Biochemist: The target is an aspartic protease from Ralstonia: MKITKITGKKSFLFAVATAGMLIAGYASAQQSVELTGKNLTANCVRFYVNGNQDVKPGDTRLLGTVKSKQTFMGSIFKSRTCGGAAIQNFWYTTNTAAKQTWNPPYAAKN

The starting antibody Fv, numbered sequentially along each chain, is: VH: EVQLVESGGGLVQPGGSLRLSCAASGFTGIALIMHWVRQAPGKGLEWVASIVLVSGYTSYADSVKGRFTISADTSKNTAYLQMNSLRAEDTAVYYCAREVREYWYSPDYRYYWGQGTLVTVSS VL: DIQMTQSPSSLSASVGDRVTITCRASQSIGSYLAWYQQKPGKAPKLLIYSASKLESGVPSRFSGSRSGTDFTLTISSLQPEDFATYYCQQDIRNPWTFGQGTKVEIK

Structure prediction before any mutation:
């Protein structure tokens, strides 16, 4: 509300700070987004998102809520159970879409 | 507009073989997986097999493992189901279904189903 | 495998009735559940995808909802053309699994 009524630089500062705070706060905040992993490889994939989440070939996993513009790693394993050492790593950077899917082996196009 | 047209069904004796085809045309979006689903007369729906198109990874229901083989020819937009050692319990209408995504990051899968092709396994 | 338990197996209702069909997943599937309508001799027709999203061309009297692993298809005012069998299906992983179906008969 208000407040208002303050003359001079405080009136200017209030208006600029309010608009700046709203714009800066909104612009600086990473949005919460829902991330899904879809394993389109022939191998087990581990998504390092909200803990380790292992996904068999052809399967989908709701990885959870994360921040936008954040980079996550995944790994591909020889075995169908993600046993043993990873044979390849890959990365995905979330965009601002409220829901989005990471589809190895395809590179994301945002 | 997407069309999926199954073909290759018919009457076959137990122990025989059939090859089903599922021809896709007119689709938009990114095709991910082709599925076969069957429905025995008067029964519910049973998933049979799938192939991940980009990787060639295949999966099968336990009831058909070792007898059925799913494959795809991406140059013809066609998936196949080779059915060998057929049994009476394989009698069903066989549907193909195509899992697609409208855009890269969409979490929503759209599914397009064919009209089905009847396979009857009887002496 | 994820089991889908659908109820009831059948129901009878009058035109205009509110009809509710439920489906329970044996483990978490998020919102990766679809609802289908099937009439005799026809392929399944997708009604609802992602638990609650209405497929294009499907009348707005159909709706879907989710509470945890419990999913509901609602027909708000049953019409004569809604006489069919309805199936739920999880689509999060292979094998796809379907509910056993609910046959809706008009009194």
């Amino acid at each position: 509300m208000k407040i208002t009524k303050i003359t001079g630089k405080k009136s200017f500062l209030f208006a600029v700070a309010t608009a700046g705070m709203l714009i800066a706060g909104y612009a600086s905040a990473q949005q919460s987004v829902e991330l899904t992993g879809k394993n389109l490889t022939a191998n087990c994939v581990r998504f390092y998102v909200n803990g380790n989440q292992d996904v068999k070939p052809g399967d989908t996993r709701l990885l959870g809520t994360v921040k936008s513009k954040q980079t996550f790693m995944g790994s591909i394993f020889k075995s169908r159970t993600c046993g043993g050492a990873a044979i390849q790593n890959f990365w995905y950077t979330t965009n601002t879409a409220a829901k989005q899917t990471w589809n190895p082996p395809y590179a994301a196009k945002n | 507009e997407v069309q999926l047209v199954e073909s290759g069904g018919g009457l076959v004796q137990p122990g025989g073989s059939l090859r089903l085809s599922c021809a896709a045309s007119g689709f938009t979006g990114i095709a991910l997986i082709m599925h076969w689903v069957r429905q025995a007369p008067g029964k519910g729906l049973e998933w049979v097999a799938s192939i991940v198109l980009v990787s060639g990874y295949t999966s099968y229901a336990d009831s058909v493992k070792g007898r059925f083989t799913i494959s795809a020819d991406t140059s013809k937009n066609t998936a196949y189901l080779q059915m060998n050692s057929l049994r009476a319990e394989d009698t069903a209408v066989y549907y193909c279904a195509r899992e697609v995504r409208e855009y890269w990051y969409s979490p929503d899968y759209r599914y397009y189903w064919g009209q089905g092709t009847l396979v009857t396994v009887s002496s | 495998d994820i089991q889908m338990t659908q109820s009831p197996s059948s129901l009878s209702a009058s035109v205009g009735d509110r009809v509710t069909i439920t489906c329970r997943a044996s483990q978490s599937i998020g919102s990766y559940l679809a609802w289908y309508q099937q009439k005799p001799g026809k392929a399944p027709k997708l009604l609802i995808y992602s638990a609650s999203k209405l497929e294009s061309g499907v009348p707005s009297r159909f709706s879907g909802s989710r509470s945890g692993t419990d999913f509901t298809l609602t027909i708000s005012s049953l019409q004569p053309e809604d006489f069919a069998t309805y199936y739920c299906q999880q689509d999060i992983r292979n094998p796809w699994t379907f509910g056993q179906g609910t046959k809706v008969e008009i009194k």

Structural biologist: All structures and binding outcomes here are computed, with no measurements behind them.

Biochemist: Light Ser31, in CDR-L1, has no steady target contact. How does S31Y compare with the starting design?

Structural biologist: It is predicted to bind better and becomes the current lead. Tyrosine rests against target Leu62, and heavy Pro107 gains contact with target Gln100. The ring probably covers surface that serine cannot reach.

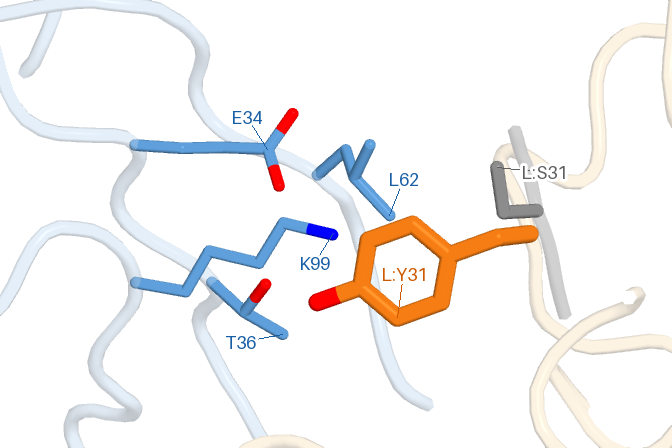
Light S31Y near target Glu34, Thr36, Leu62 and Lys99, with the old side chain gray, the new one orange and target residues blue. Throughout, dashed lines are the polar contacts of just the one model drawn; a bond that most other predictions lack is treated as absent in the text.

Biochemist: Heavy Tyr109, in CDR-H3, lies against target Lys38 and hydrogen-bonds to it and Thr60. Where does Y109D stand?

Structural biologist: Behind the current lead in predicted binding. Aspartate forms a salt bridge with Lys38, but the Thr60 bond disappears and the pose shifts. A charge pair apparently cannot replace tyrosine's reach and packing.

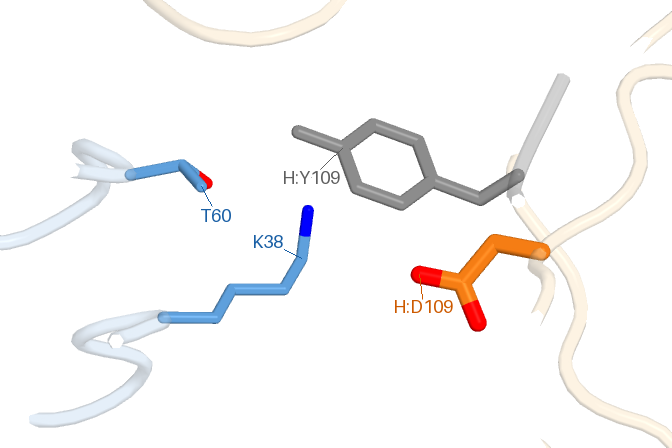
Heavy Y109D with target Lys38 and Thr60.

Biochemist: Light Tyr32 hydrogen-bonds to target Thr36 and touches Thr60 and Leu62. Is Y32G bad news?

Structural biologist: Yes, predicted binding suffers badly, and the antibody cannot be placed reliably. Glycine removes both ring and hydroxyl, which probably anchor CDR-L1 to these strands.

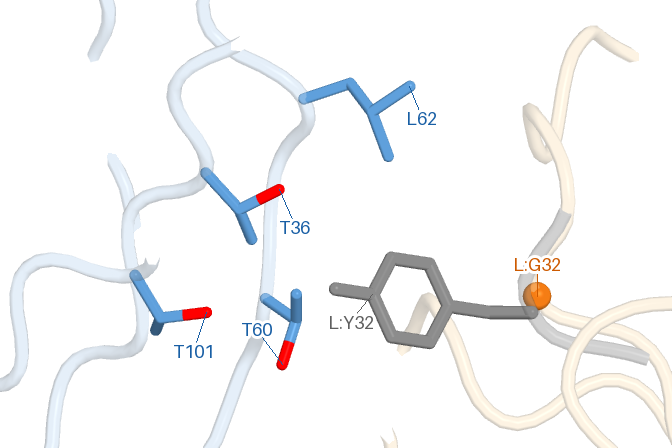
Light Y32G laid onto the earlier pose, with target Thr36, Thr60, Leu62 and Thr101.

Biochemist: Heavy Arg101, in CDR-H3, hydrogen-bonds to target Asn103 and sits near Lys38. Does R101Q bind more tightly?

Structural biologist: Yes, by prediction, so it becomes the current lead. Glutamine hydrogen-bonds to target Thr101 and Asn103, while heavy Trp104 and Tyr109 gain hydrogen bonds in the same region, though heavy Pro107 loses target Gln100. The neutral amide likely preserves polar bonding while relieving repulsion from Lys38.

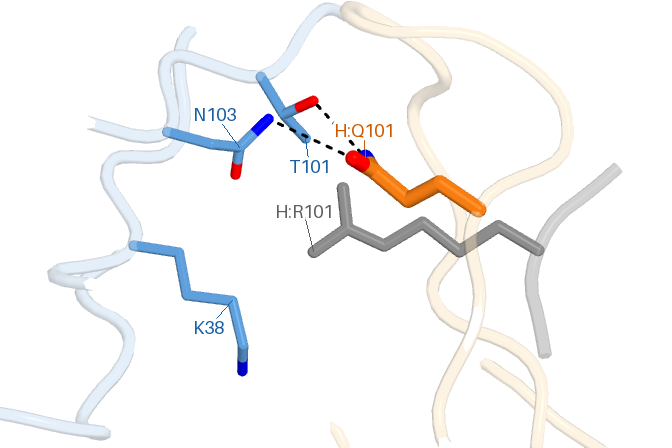
Heavy R101Q with target Lys38, Thr101 and Asn103.

Biochemist: Heavy Leu32, in CDR-H1, nestles against target Lys38 and Leu40. Might L32F bind more poorly?

Structural biologist: Yes, much poorer binding is expected, with no dependable pose. Phenylalanine is also hydrophobic, so the likely problem is fitting its broad, rigid ring into leucine's space.

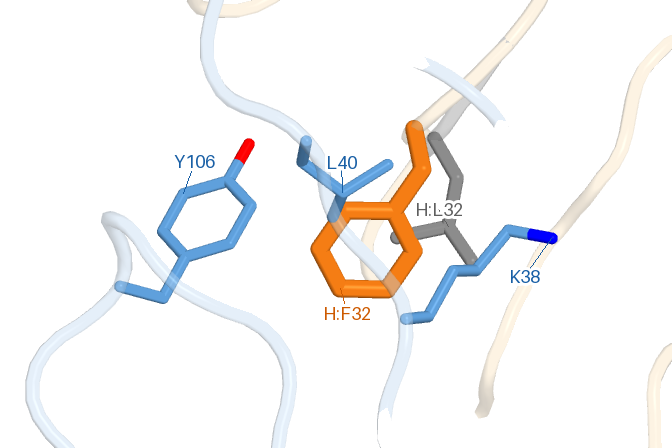
Heavy L32F laid onto the earlier pose, with target Lys38, Leu40 and Tyr106.

Biochemist: Heavy Ser55, in CDR-H2, hydrogen-bonds to the backbone of target Leu40 and touches Thr41 and Ala42. How does S55L compare?

Structural biologist: It is predicted to bind far worse, and its placement is uncertain. Leucine's side chain cannot make that hydrogen bond and probably crowds the target loop.

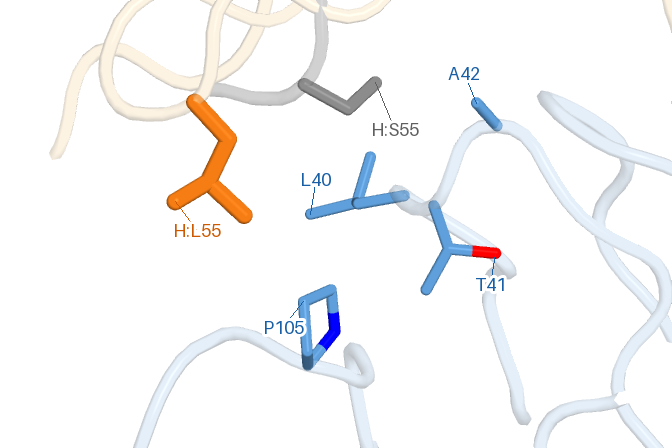
Heavy S55L with target Leu40, Thr41, Ala42 and Pro105.

Biochemist: Light Arg93, in CDR-L3, touches target Asp59 and lies near Arg61. Where does R93G stand?

Structural biologist: About level in predicted binding, so the current lead stays. Glycine makes no steady contact, and light Asn94 loses its backbone hydrogen bond to Asp59. Relieving repulsion from Arg61 may offset those losses.

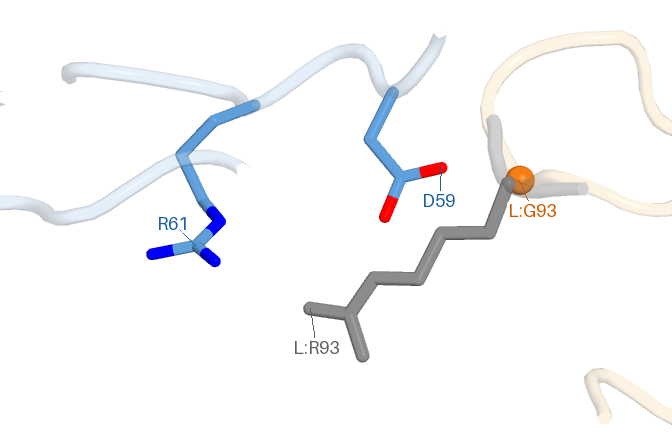
Light R93G with target Asp59 and Arg61.

Biochemist: Back to heavy Ser55, with its bond to the target's Leu40 backbone. Does S55R hurt?

Structural biologist: Yes, predicted binding falls sharply, with no trustworthy pose. Arginine can donate hydrogen bonds yet fares as poorly as leucine, suggesting that this site needs a small side chain.

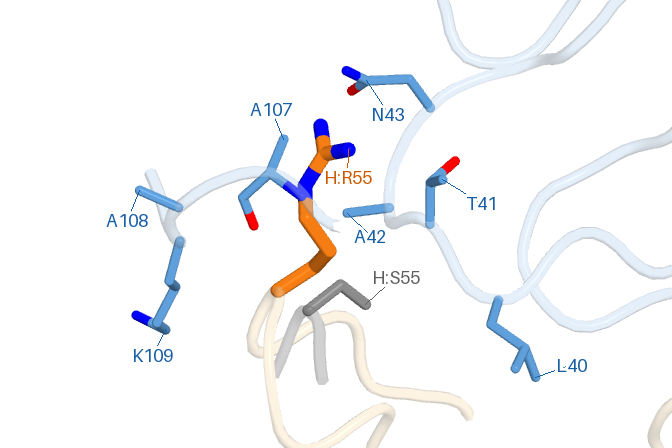
Heavy S55R with target Leu40, Thr41, Ala42, Asn43, Ala107, Ala108 and Lys109.

Biochemist: Heavy Val54, also in CDR-H2, contacts target Leu40, Pro105 and Tyr106. Does V54G tighten binding?

Structural biologist: No, modelled binding is weaker. Glycine only grazes Tyr106, probably leaving exposed the hydrophobic patch that valine covers.

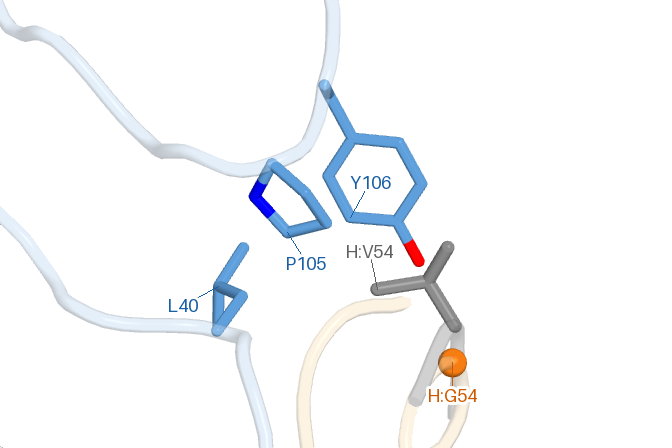
Heavy V54G with target Leu40, Pro105 and Tyr106.

Biochemist: Heavy Tyr57, further along that loop, lies against target Ala42, Pro57 and Arg80. Might Y57G bind more poorly?

Structural biologist: Yes, poorer binding is expected. Glycine just brushes Thr41 and Ala42. Heavy Ile33 gains contact with target Gly58, and heavy Ser55 bonds to the Ala42 backbone, but these apparently cannot replace the ring's broad coverage.

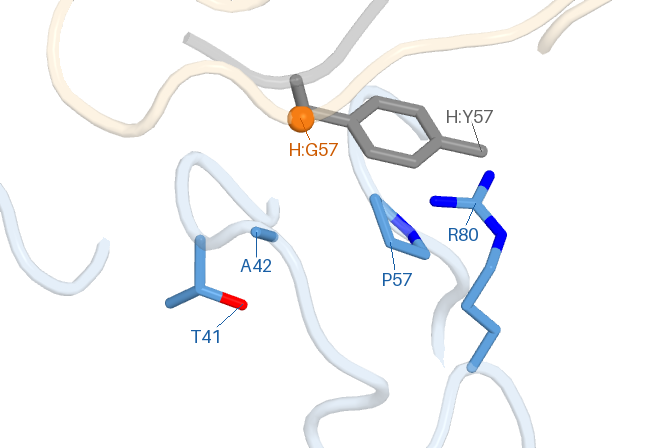
Heavy Y57G with target Thr41, Ala42, Pro57 and Arg80.

Biochemist: In the current lead, light Tyr31 touches target Glu34 and Lys99. How does the reverse swap, Y31S, compare?

Structural biologist: It is predicted to bind worse. Serine hydrogen-bonds to Lys99, and light Asn94 to the backbone of target Gly58, but heavy Trp104 and Tyr105 lose their backbone bonds to target Thr101. Tyrosine's packing may therefore help keep CDR-H3 seated too.

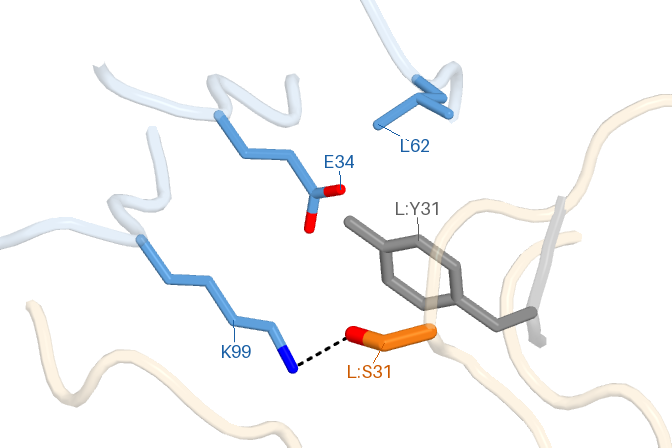
Light Y31S with target Glu34, Leu62 and Lys99.

Biochemist: Returning to heavy Leu32, which contacts target Lys38 and Leu40, where does L32W stand?

Structural biologist: Far behind the current lead in predicted binding, with no reliable placement. Both aromatic swaps fare badly here, which supports the idea of a tight limit on space.

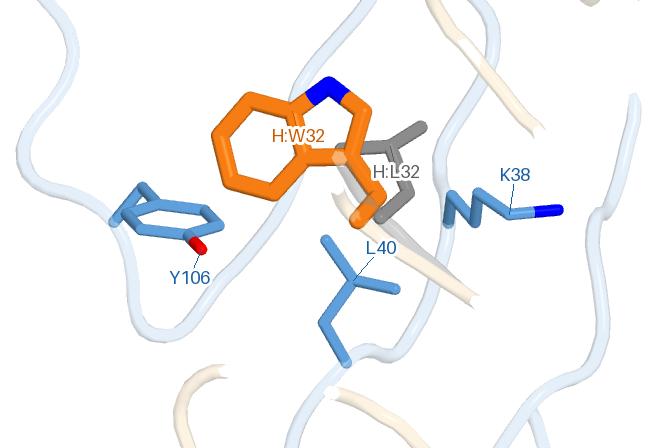
Heavy L32W laid onto the earlier pose, with target Lys38, Leu40 and Tyr106.

Biochemist: Light Ile92, in CDR-L3, leans on target Thr60 and shares a backbone-to-backbone hydrogen bond with it. Is I92T bad news?

Structural biologist: No, predicted binding rises, making this the current lead. The backbone bond persists, and heavy Tyr105 gains a hydrogen bond from its backbone to target Thr101. Threonine retains isoleucine's branching and may suit the polar surroundings better, though the local contacts explain little.

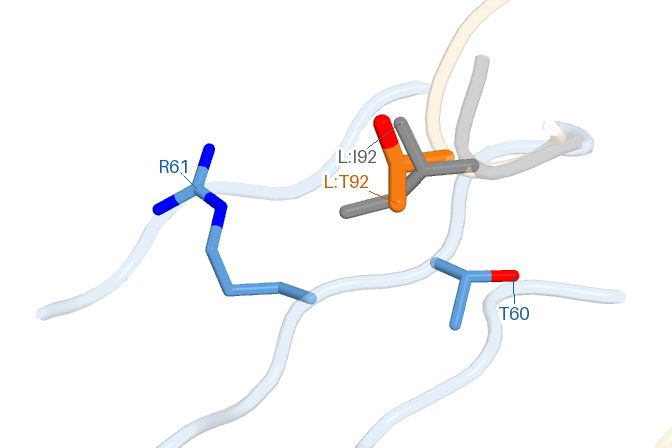
Light I92T with target Thr60 and Arg61.

Biochemist: Heavy Tyr105, in CDR-H3, bonds to target Thr101 through its backbone and touches Lys109 and Asn110. Does Y105F bind more tightly?

Structural biologist: No, predicted binding is essentially unchanged, and the current lead stays. Phenylalanine keeps the backbone bonds and contacts target Tyr92, Ala108 and Lys109. The hydroxyl seems dispensable.

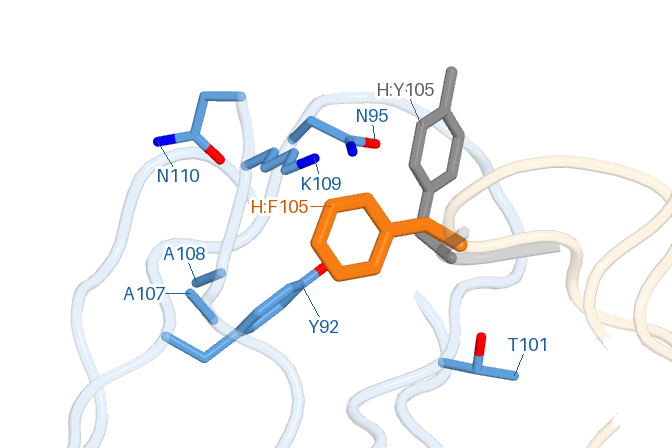
Heavy Y105F with target Tyr92, Asn95, Thr101, Ala107, Ala108, Lys109 and Asn110.

Biochemist: Light Asp91, in CDR-L3, forms a salt bridge with target Lys38. Might D91G bind more poorly?

Structural biologist: No, it is expected to bind better and becomes the current lead. Glycine has no steady target contact, so the contacts do not explain the gain. Heavy Glu99 still pairs with Lys38, and perhaps burying another carboxylate nearby costs more than it returns.

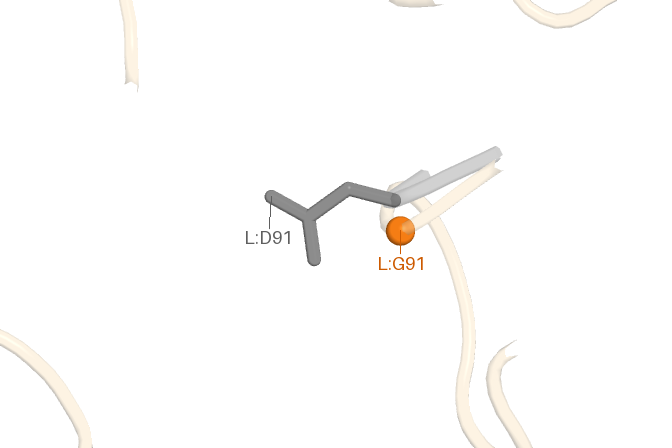
Light D91G, with the old binder laid onto the new pose.

Biochemist: Which design is best overall?

Structural biologist: That last variant, combining light S31Y, D91G and I92T with heavy R101Q. It has a confidently modelled interface and is predicted to bind far better than the start: VH: EVQLVESGGGLVQPGGSLRLSCAASGFTGIALIMHWVRQAPGKGLEWVASIVLVSGYTSYADSVKGRFTISADTSKNTAYLQMNSLRAEDTAVYYCAREVQEYWYSPDYRYYWGQGTLVTVSS VL: DIQMTQSPSSLSASVGDRVTITCRASQSIGYYLAWYQQKPGKAPKLLIYSASKLESGVPSRFSGSRSGTDFTLTISSLQPEDFATYYCQQGTRNPWTFGQGTKVEIK

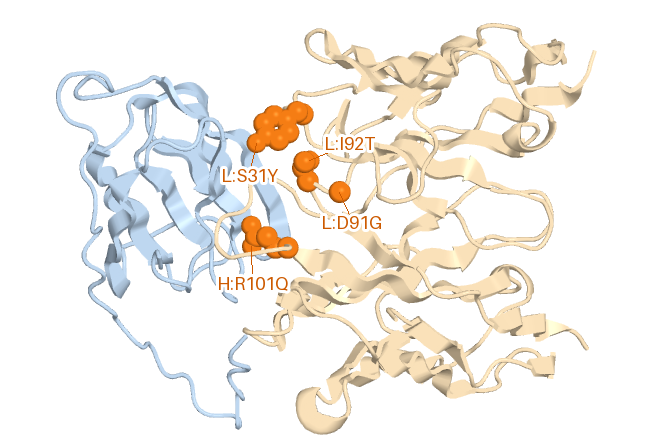
The final complex, with the target pale blue, the binder pale orange and side chains that differ from the start as orange spheres.

Biochemist: What does this target want from a binder?

Structural biologist: The predictions favor compact hydrophobic side chains around target Leu40, supplied by heavy Leu32, Ile33, Val52 and Val54, with small, polar heavy Ser55 meeting the backbone. They favor tyrosines for broad coverage: light Tyr31 and Tyr32 on the strands bearing target Thr36, Thr60, Leu62 and Lys99, heavy Tyr57 by target Pro57 and Arg80, and heavy Tyr109 against target Lys38.

Near Lys38, they prefer neutral glutamine at heavy 101, bonding to target Thr101 and Asn103, and glycine at light 91, while heavy Glu99 supplies the salt bridge. Backbone hydrogen bonds to target Thr60 and Thr101 persist with the preferred threonine at light 92 and either tyrosine or phenylalanine at heavy 105. Light 93 tolerates glycine.

They argue against aromatics at heavy 32, bulk at heavy 55, shrinking heavy 54, heavy 57, light 31 or light 32, and trading heavy Tyr109's ring for a charge pair with Lys38.